Changes to a minibinder against a Polyangiaceae STAS/SEC14 domain-containing protein

The binder covered a mostly helical surface of its target, a STAS/SEC14 domain-containing protein from a Polyangiaceae bacterium. Nonpolar side chains made up much of this surface, with several arginines among them. Every statement about binding here rests on the scoring of predicted structures, so both the structures and the outcomes were computed rather than measured.

Target sequence: MELQPSREERVRASERQSSVHFEPPDLCVAVFVGDIDAPVMLRMNEQLRRAAGGLEHVFLLVDQSRAGAVTAEARRLSVEGTKDLNIADSAVVGASFHMRVIMSLAVRVVNLIRKKKVQLPGFFATEADAREYIAERRRILFGDGAERH

Starting binder, 94 residues: SAADSESAENERADRIADVTVDVLARLFADNPGKLEKAAERLLDFVLTKPDEDDTPEDIVEKLIDFVAKLANEDGDDEDTPELIAELEEQLGAA

A model of the two together, with the target as the first chain:
Amino acid sequence: MELQPSREERVRASERQSSVHFEPPDLCVAVFVGDIDAPVMLRMNEQLRRAAGGLEHVFLLVDQSRAGAVTAEARRLSVEGTKDLNIADSAVVGASFHMRVIMSLAVRVVNLIRKKKVQLPGFFATEADAREYIAERRRILFGDGAERH
Amino acid sequence: SAADSESAENERADRIADVTVDVLARLFADNPGKLEKAAERLLDFVLTKPDEDDTPEDIVEKLIDFVAKLANEDGDDEDTPELIAELEEQLGAA
Repeated sequence: MELQPSREERVRASERQSSVHFEPPDLCVAVFVGDIDAPVMLRMNEQLRRAAGGLEHVFLLVDQSRAGAVTAEARRLSVEGTKDLNIADSAVVGASFHMRVIMSLAVRVVNLIRKKKVQLPGFFATEADAREYIAERRRILFGDGAERH
Repeated sequence: SAADSESAENERADRIADVTVDVLARLFADNPGKLEKAAERLLDFVLTKPDEDDTPEDIVEKLIDFVAKLANEDGDDEDTPELIAELEEQLGAA
């Protein structure tokens, strides 16, 4: 049985480097810290695959508030790393104008091509607001998780 | 206020994305195969060509130029100039 780190321990770890972690039952949290190149994104994609590969659905929370420059190859890799996930919805924290345009365009363009549509991410200034959005979206899409069964 | 300015910037970013994709879809409305190829090329452009130093106006100019390029290479015809002019007008007003 693996001990689960506390929320505070996970926050401290994410302050040191870019990472992806899973919060049961269906949330993946990606935190970008500093510059993001292809090796960093490959590592984050592998973390995401381990956490969410095979889930019936996943929510993404993407914290860009401490992100530095993201290389073109890293941006391409992030699209590849998420294409096989059933993303129910996503929230982005602290995106710059530039990144909001890129991400909004990328989703809309992907939706022109793909049979299964991806929801446009919500964009938020704070993690707290992003988490409230995800919680409300989970409730709308899948119910509140109360003992309905 | 700073909150109002941030909200306006967010709406501008969303508007730029929405208008660009709408124009692309309309440019190739009668040819799903060409639309798919144009969309794949636009995705590659979006992921690779914006520079971290680009101003909002730089991004808009690059998008207009690229969509015009797609239309001229693969598009066919009379509606292309009108749709590109519409793109320029709407993104310039954003």

In the starting model, the binder's first helix lay along target Phe97, Arg100, Leu105 and Arg108. Its second helix covered nonpolar target residues from Ile102 to Ile113 and reached across to Arg75 and Val79, while the following loop and third helix met target Phe97, His98 and Leu105. Each variant was made from and compared with the template, meaning the best design up to that point.

With N72E and T80D, predicted binding held. These binder positions, in the third and fourth helices, had no lasting contact with the target before or after, which probably explains why the added negative charges mattered little. A backbone hydrogen bond appeared between binder Pro50 and target Arg75, but the starting design remained the template.

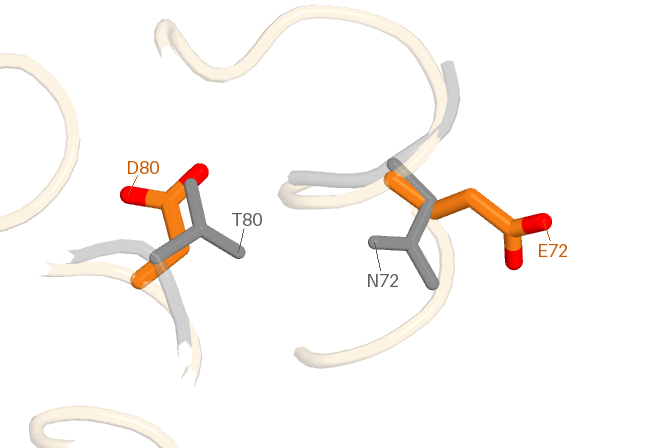
Binder changes N72E and T80D, with old side chains in gray and new ones in orange; target residues, blue in close-ups, are too distant to appear here. Throughout, dashed lines are the polar contacts of just the one model drawn; the discussion ignores those that don't recur across predictions.

Carrying V21A, the binder was predicted to bind better than the template. Valine in the first helix had touched target Arg108 and Leu112, whereas alanine reached only Arg108. Farther away, binder Glu52 met target Ala69 and binder Asp54 gained a backbone hydrogen bond to target His98, while binder Asn10 lost its hydrogen bond to target Arg100. The binder may have settled differently, though the local contacts did not explain the gain. V21A was carried forward.

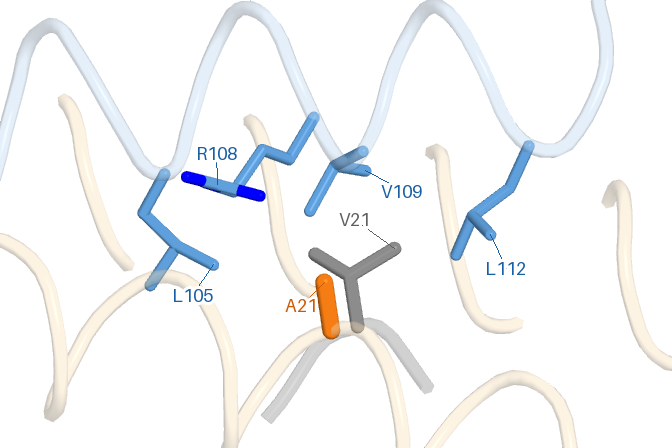
Binder change V21A beside target Leu105, Arg108, Val109 and Leu112.

Modelled binding after A17S and E36K was on par with that of the template. Serine in the first helix kept alanine's contacts with target Ser104 and Leu105 and added a hydrogen bond to the backbone of Val101. Lysine in the second helix rested against target Ile113, as glutamate had, suggesting that this contact did not depend on charge. Neither change was kept.

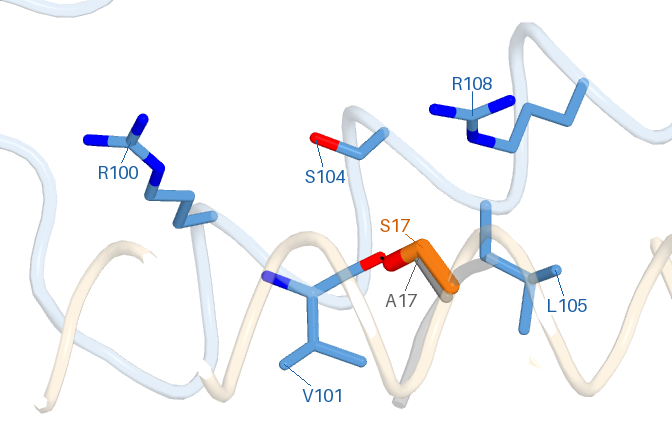
Binder change A17S among target Arg100, Val101, Ser104, Leu105 and Arg108.

Computed binding with A39V stayed about level. Alanine in the second helix had touched only target Ile113, and valine also reached Val109 and Leu112. However, binder Leu42 lost its contact with target Val109, so the larger nonpolar side chain may have redistributed the packing without improving it. The template was retained.

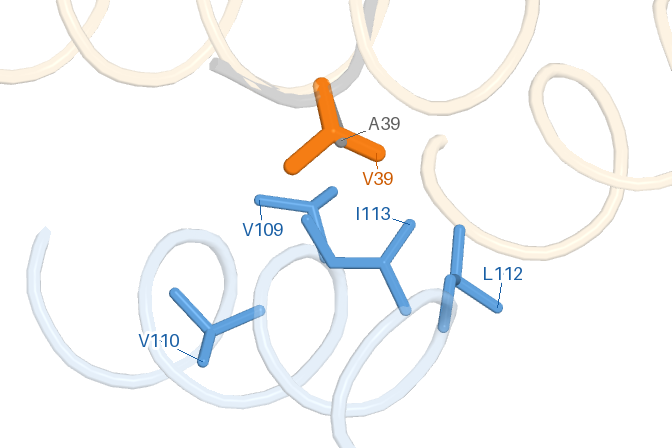
Binder change A39V facing target Val109, Val110, Leu112 and Ile113.

The variant carrying L63S was severely impaired in predicted binding. Leucine had extended from the third helix to target Leu105, and serine made no consistent contact with the target. A small polar group probably left that nonpolar spot poorly covered, and it may also have loosened the packing between the binder's own helices. Leu63 stayed.

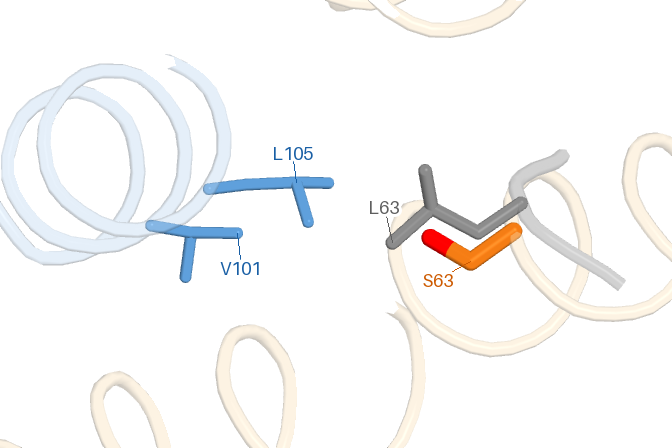
Binder change L63S near target Val101 and Leu105.

After A17H and E36L, binding was expected to be far worse than that of the template. Histidine kept the contacts with target Ser104 and Leu105 and added packing and a hydrogen bond with Arg108, while leucine still met target Ile113. Binder Asp51 lost its backbone hydrogen bond to target His98. The bulky ring may have shifted the closely fitted first helix, but the two changes were not separated, and both were dropped.

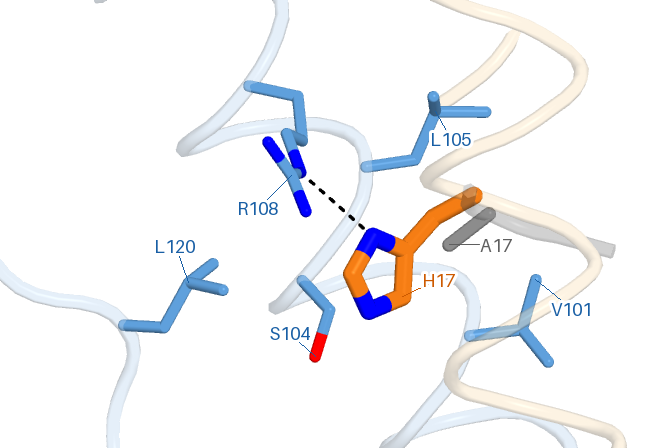
Binder change A17H with target Val101, Ser104, Leu105, Arg108 and Leu120.

With N10W and T48I, modelled binding worsened. Tryptophan in the first helix lay against target Arg100, as asparagine had, and found no new partner for its large ring. In the second helix, isoleucine traded threonine's contact with target Ala72 for one with Arg76 and a backbone hydrogen bond to Arg75. These contacts did not reveal which change was responsible, and neither was adopted.

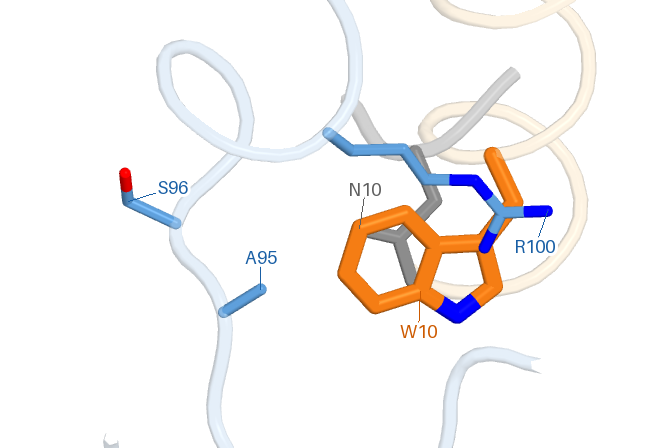
Binder change N10W beside target Ala95, Ser96 and Arg100.

Carrying E6F and A17S, the binder improved on the template in computed binding. Glutamate near the start of the first helix had not engaged the target. Phenylalanine there settled against target Arg100, Phe123, Phe124 and Ala125 and made a backbone hydrogen bond to Arg100. Serine kept the contacts with target Ser104 and Leu105 and hydrogen bonded to Arg108.

Nearby, binder Glu9 replaced binder Asp14 as the salt bridge partner of target Arg100, and binder Asn10 formed hydrogen bonds to that arginine and the backbone of target Phe123. The aromatic ring plausibly helped by extending the interface onto a target strand. A17S had brought no gain alongside E36K, but neither change was tested alone, so the credit belonged to the pair. Both joined V21A in the template.

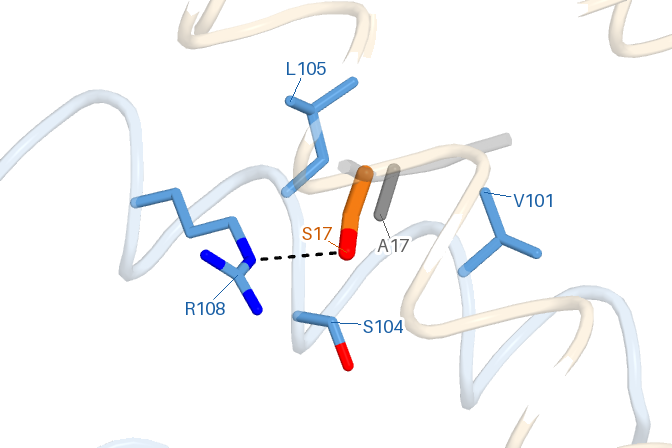
Binder change A17S with target Val101, Ser104, Leu105 and Arg108.

Predicted binding after R12K and L43F was worse than that of the template. Lysine in the first helix still touched target Phe97, and phenylalanine in the second still touched target Ala106 and Val110. The ring might have fitted less well than leucine, or lysine might have covered less than arginine, but the unchanged partners left the cause open. Both changes were discarded.

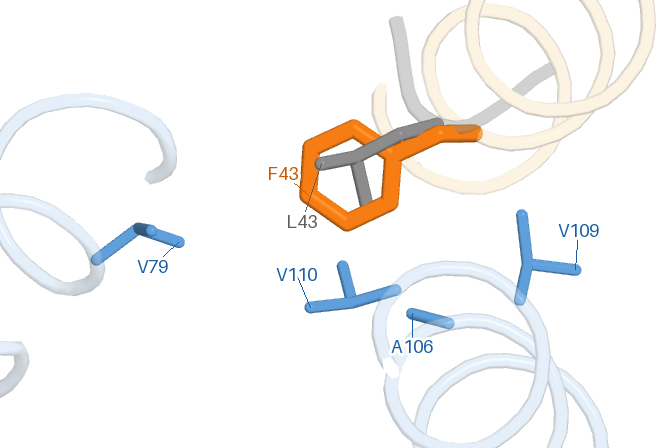
Binder change L43F facing target Val79, Ala106, Val109 and Val110.

With D51E and E52P, binding was expected to hold. In the loop after the second helix, position 51 lost its backbone hydrogen bond to target His98 and only grazed that residue, while proline at 52 turned a marginal contact with His98 into a firmer one. The effects may have been small or may have cancelled. The template stood.

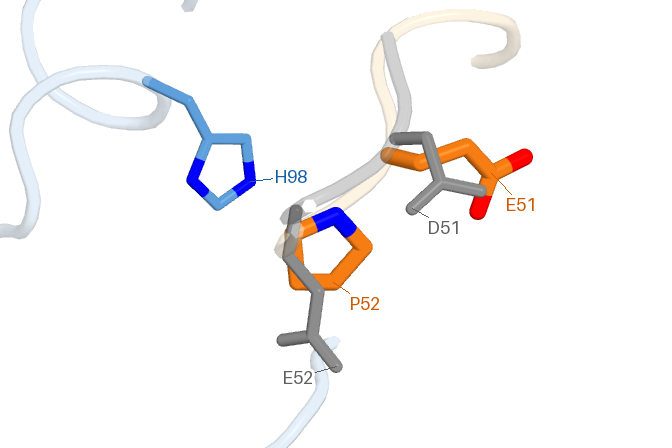
Binder changes D51E and E52P next to target His98.

Carrying E9D, the binder was essentially unchanged in modelled binding. The shorter acid in the first helix still lay against target Phe97 but no longer formed the salt bridge to Arg100, and binder Pro50 gained a contact with target His98. That salt bridge therefore seemed dispensable, although Glu9 remained in the template.

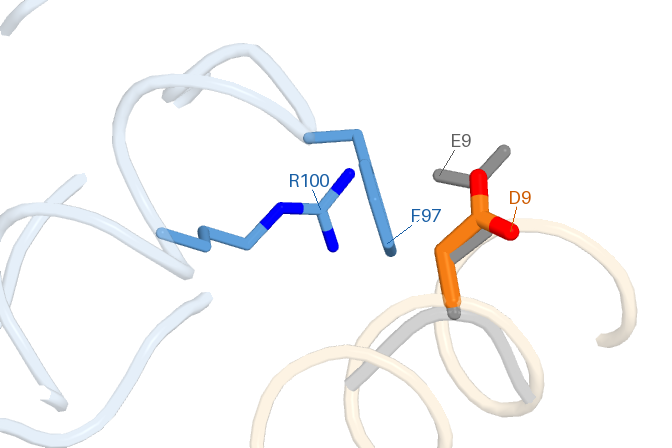
Binder change E9D near target Phe97 and Arg100.

Computed binding after E52P alone was comparable to that of the template. Proline again sat against target His98, which glutamate had only brushed. The closer contact brought no evident benefit, which also suggested that D51E had cost little in the earlier pairing. The change was not carried forward.

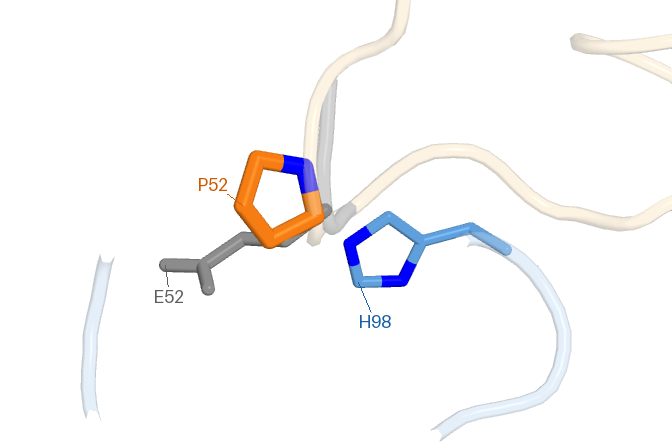
Binder change E52P beside target His98.

With A21V and L63F, predicted binding declined. Valine restored the contact with target Leu112 alongside Arg108, and phenylalanine reached target Val101 as well as Leu105, so touching more residues did not ensure a better result. Since A21V undid an earlier gain, it could have accounted for the decline, leaving the effect of L63F uncertain. Neither change was kept.

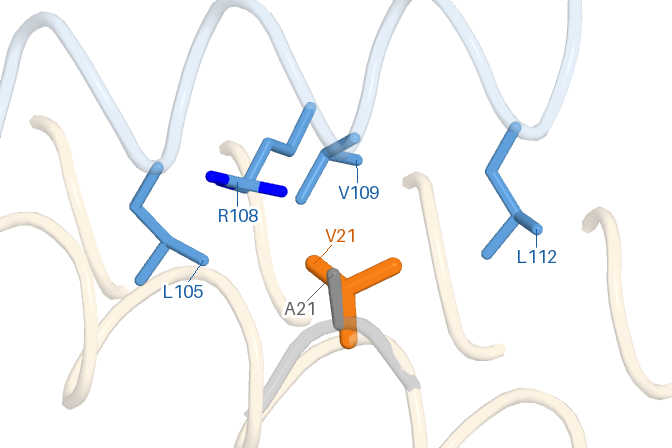
Binder change A21V with target Leu105, Arg108, Val109 and Leu112.

The variant carrying A71G roughly matched the template in expected binding. Neither residue at this third-helix position had a persistent target contact. Glycine generally makes helices less stable, but no such cost showed in this comparison. The template kept its alanine.

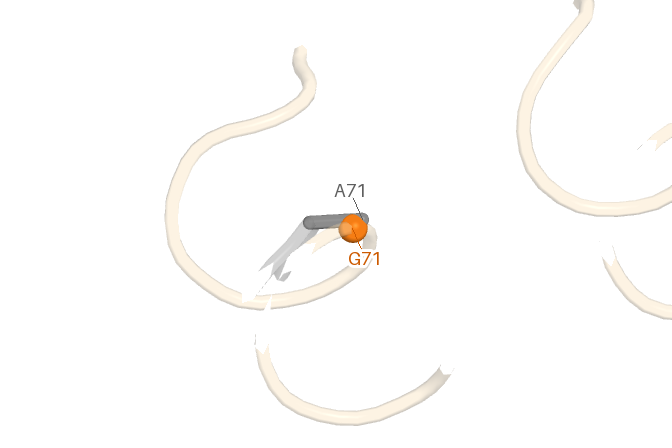
Binder change A71G, with no target residue near enough to be shown.

Modelled binding after A39D was far worse than that of the template. Aspartate still touched target Ile113, but it placed a charge against a nonpolar patch, where shedding water would be costly. Valine had been tolerated here, so charge was a likelier cause than size. Binder Glu36, Val46 and Leu63 lost their respective contacts with target Ile113, Ile102 and Leu105, and a new salt bridge from binder Glu40 to target Arg114 evidently did not compensate. The change was rejected.

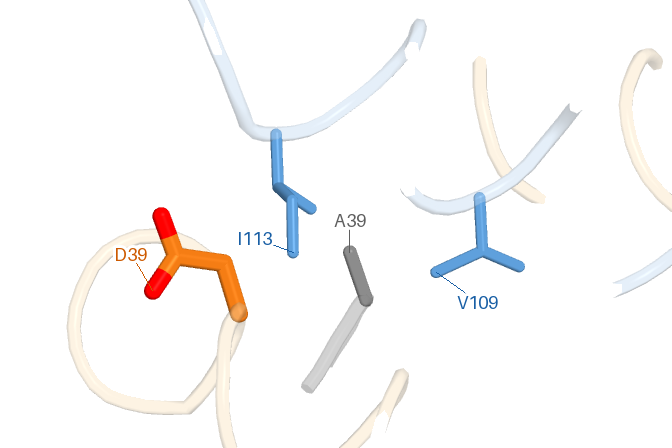
Binder change A39D facing target Val109 and Ile113.

With D18Q and A21Y, computed binding held steady. In the first helix, glutamine replaced the salt bridge to target Arg108 with a hydrogen bond, and tyrosine lay across target Arg108 and Leu112. Binder Ser17 gained hydrogen bonds to target Ser104 and the backbone of Leu105. A large ring was thus accommodated at position 21, at least in this pairing, which argued against size alone explaining alanine's advantage over valine. The template stayed the same.

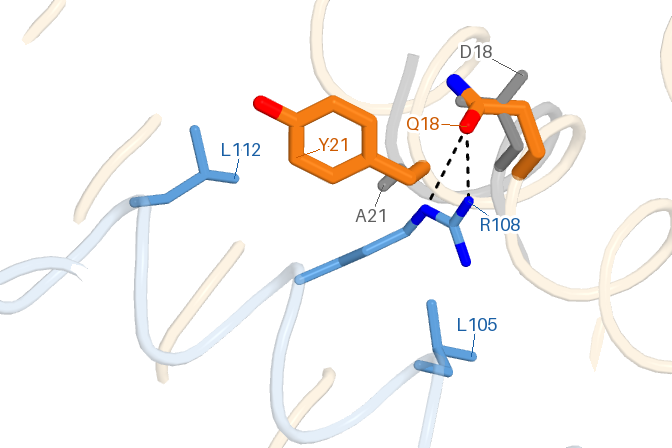
Binder changes D18Q and A21Y beside target Leu105, Arg108 and Leu112.

Carrying F6D, the binder was predicted to bind less well than the template. Aspartate gave up the contacts with target Phe123, Phe124 and Ala125 and scarcely reached Arg100, despite their opposite charges. Binder Asn10 also lost its hydrogen bond to the backbone of target Phe123. Because binder Ser17 was still present, this single change supported a contribution from the phenylalanine itself, which was retained.

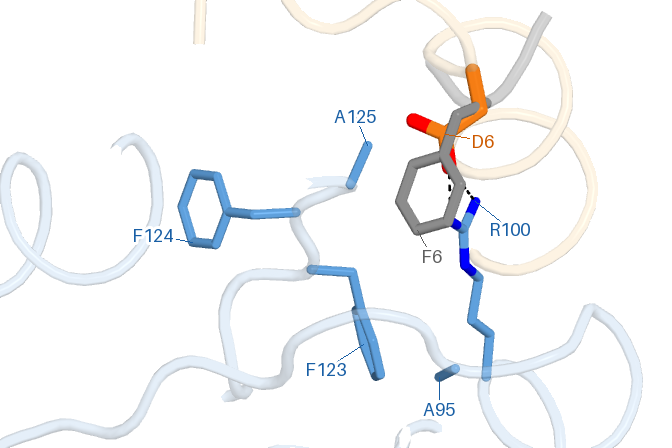
Binder change F6D with target Ala95, Arg100, Phe123, Phe124 and Ala125.

After S17L and E52N, expected binding fell far below that of the template. Leucine touched target Leu105 and Arg108 but lost serine's contact with Ser104 and its hydrogen bond to Arg108. Along the same helix, binder Phe6 and Asn10 lost their respective hydrogen bonds to target Arg100 and Phe123. The new asparagine in the loop gained a backbone hydrogen bond to target His98. As with histidine, bulk at position 17 may have displaced the first helix, though again it was not tested alone. Both changes were dropped.

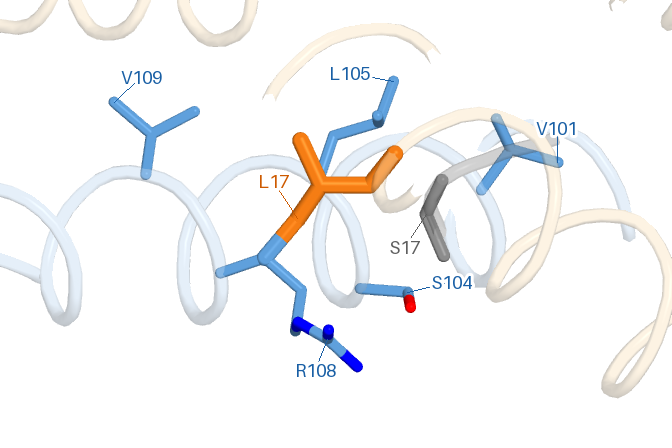
Binder change S17L among target Val101, Ser104, Leu105, Arg108 and Val109.

The best design overall carried E6F, A17S and V21A. It was predicted to bind better than the starting design, and its interface was modelled with confidence.

Final sequence: SAADSFSAENERADRISDVTADVLARLFADNPGKLEKAAERLLDFVLTKPDEDDTPEDIVEKLIDFVAKLANEDGDDEDTPELIAELEEQLGAA

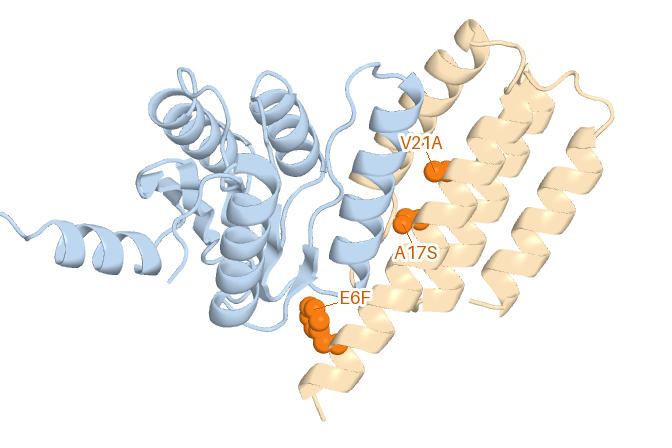
The whole final complex, with the target in pale blue, the binder in pale orange and the side chains from E6F, A17S and V21A as orange spheres.

The predictions favored a binder that covered the target's nonpolar helical face with nonpolar side chains. Binder Leu63 against target Leu105 and alanine or valine at position 39 against target Ile113 had the most direct support, with binder Leu42, Leu43 and Val46 completing the patch. On the first helix, they favored phenylalanine at position 6 to reach target Phe123 and Phe124, a small residue at 17 opposite target Ser104 and Leu105, and alanine over valine at 21. Polar binder residues engaged target Arg100 and Arg108, although the salt bridges from positions 9 and 18 each appeared dispensable.

The changes to avoid, according to the models, were aspartate at binder position 6 or 39, serine at 63 and probably any bulky residue at 17. Changes at loop positions 51 and 52, and those tried away from the interface, made little difference to predicted binding.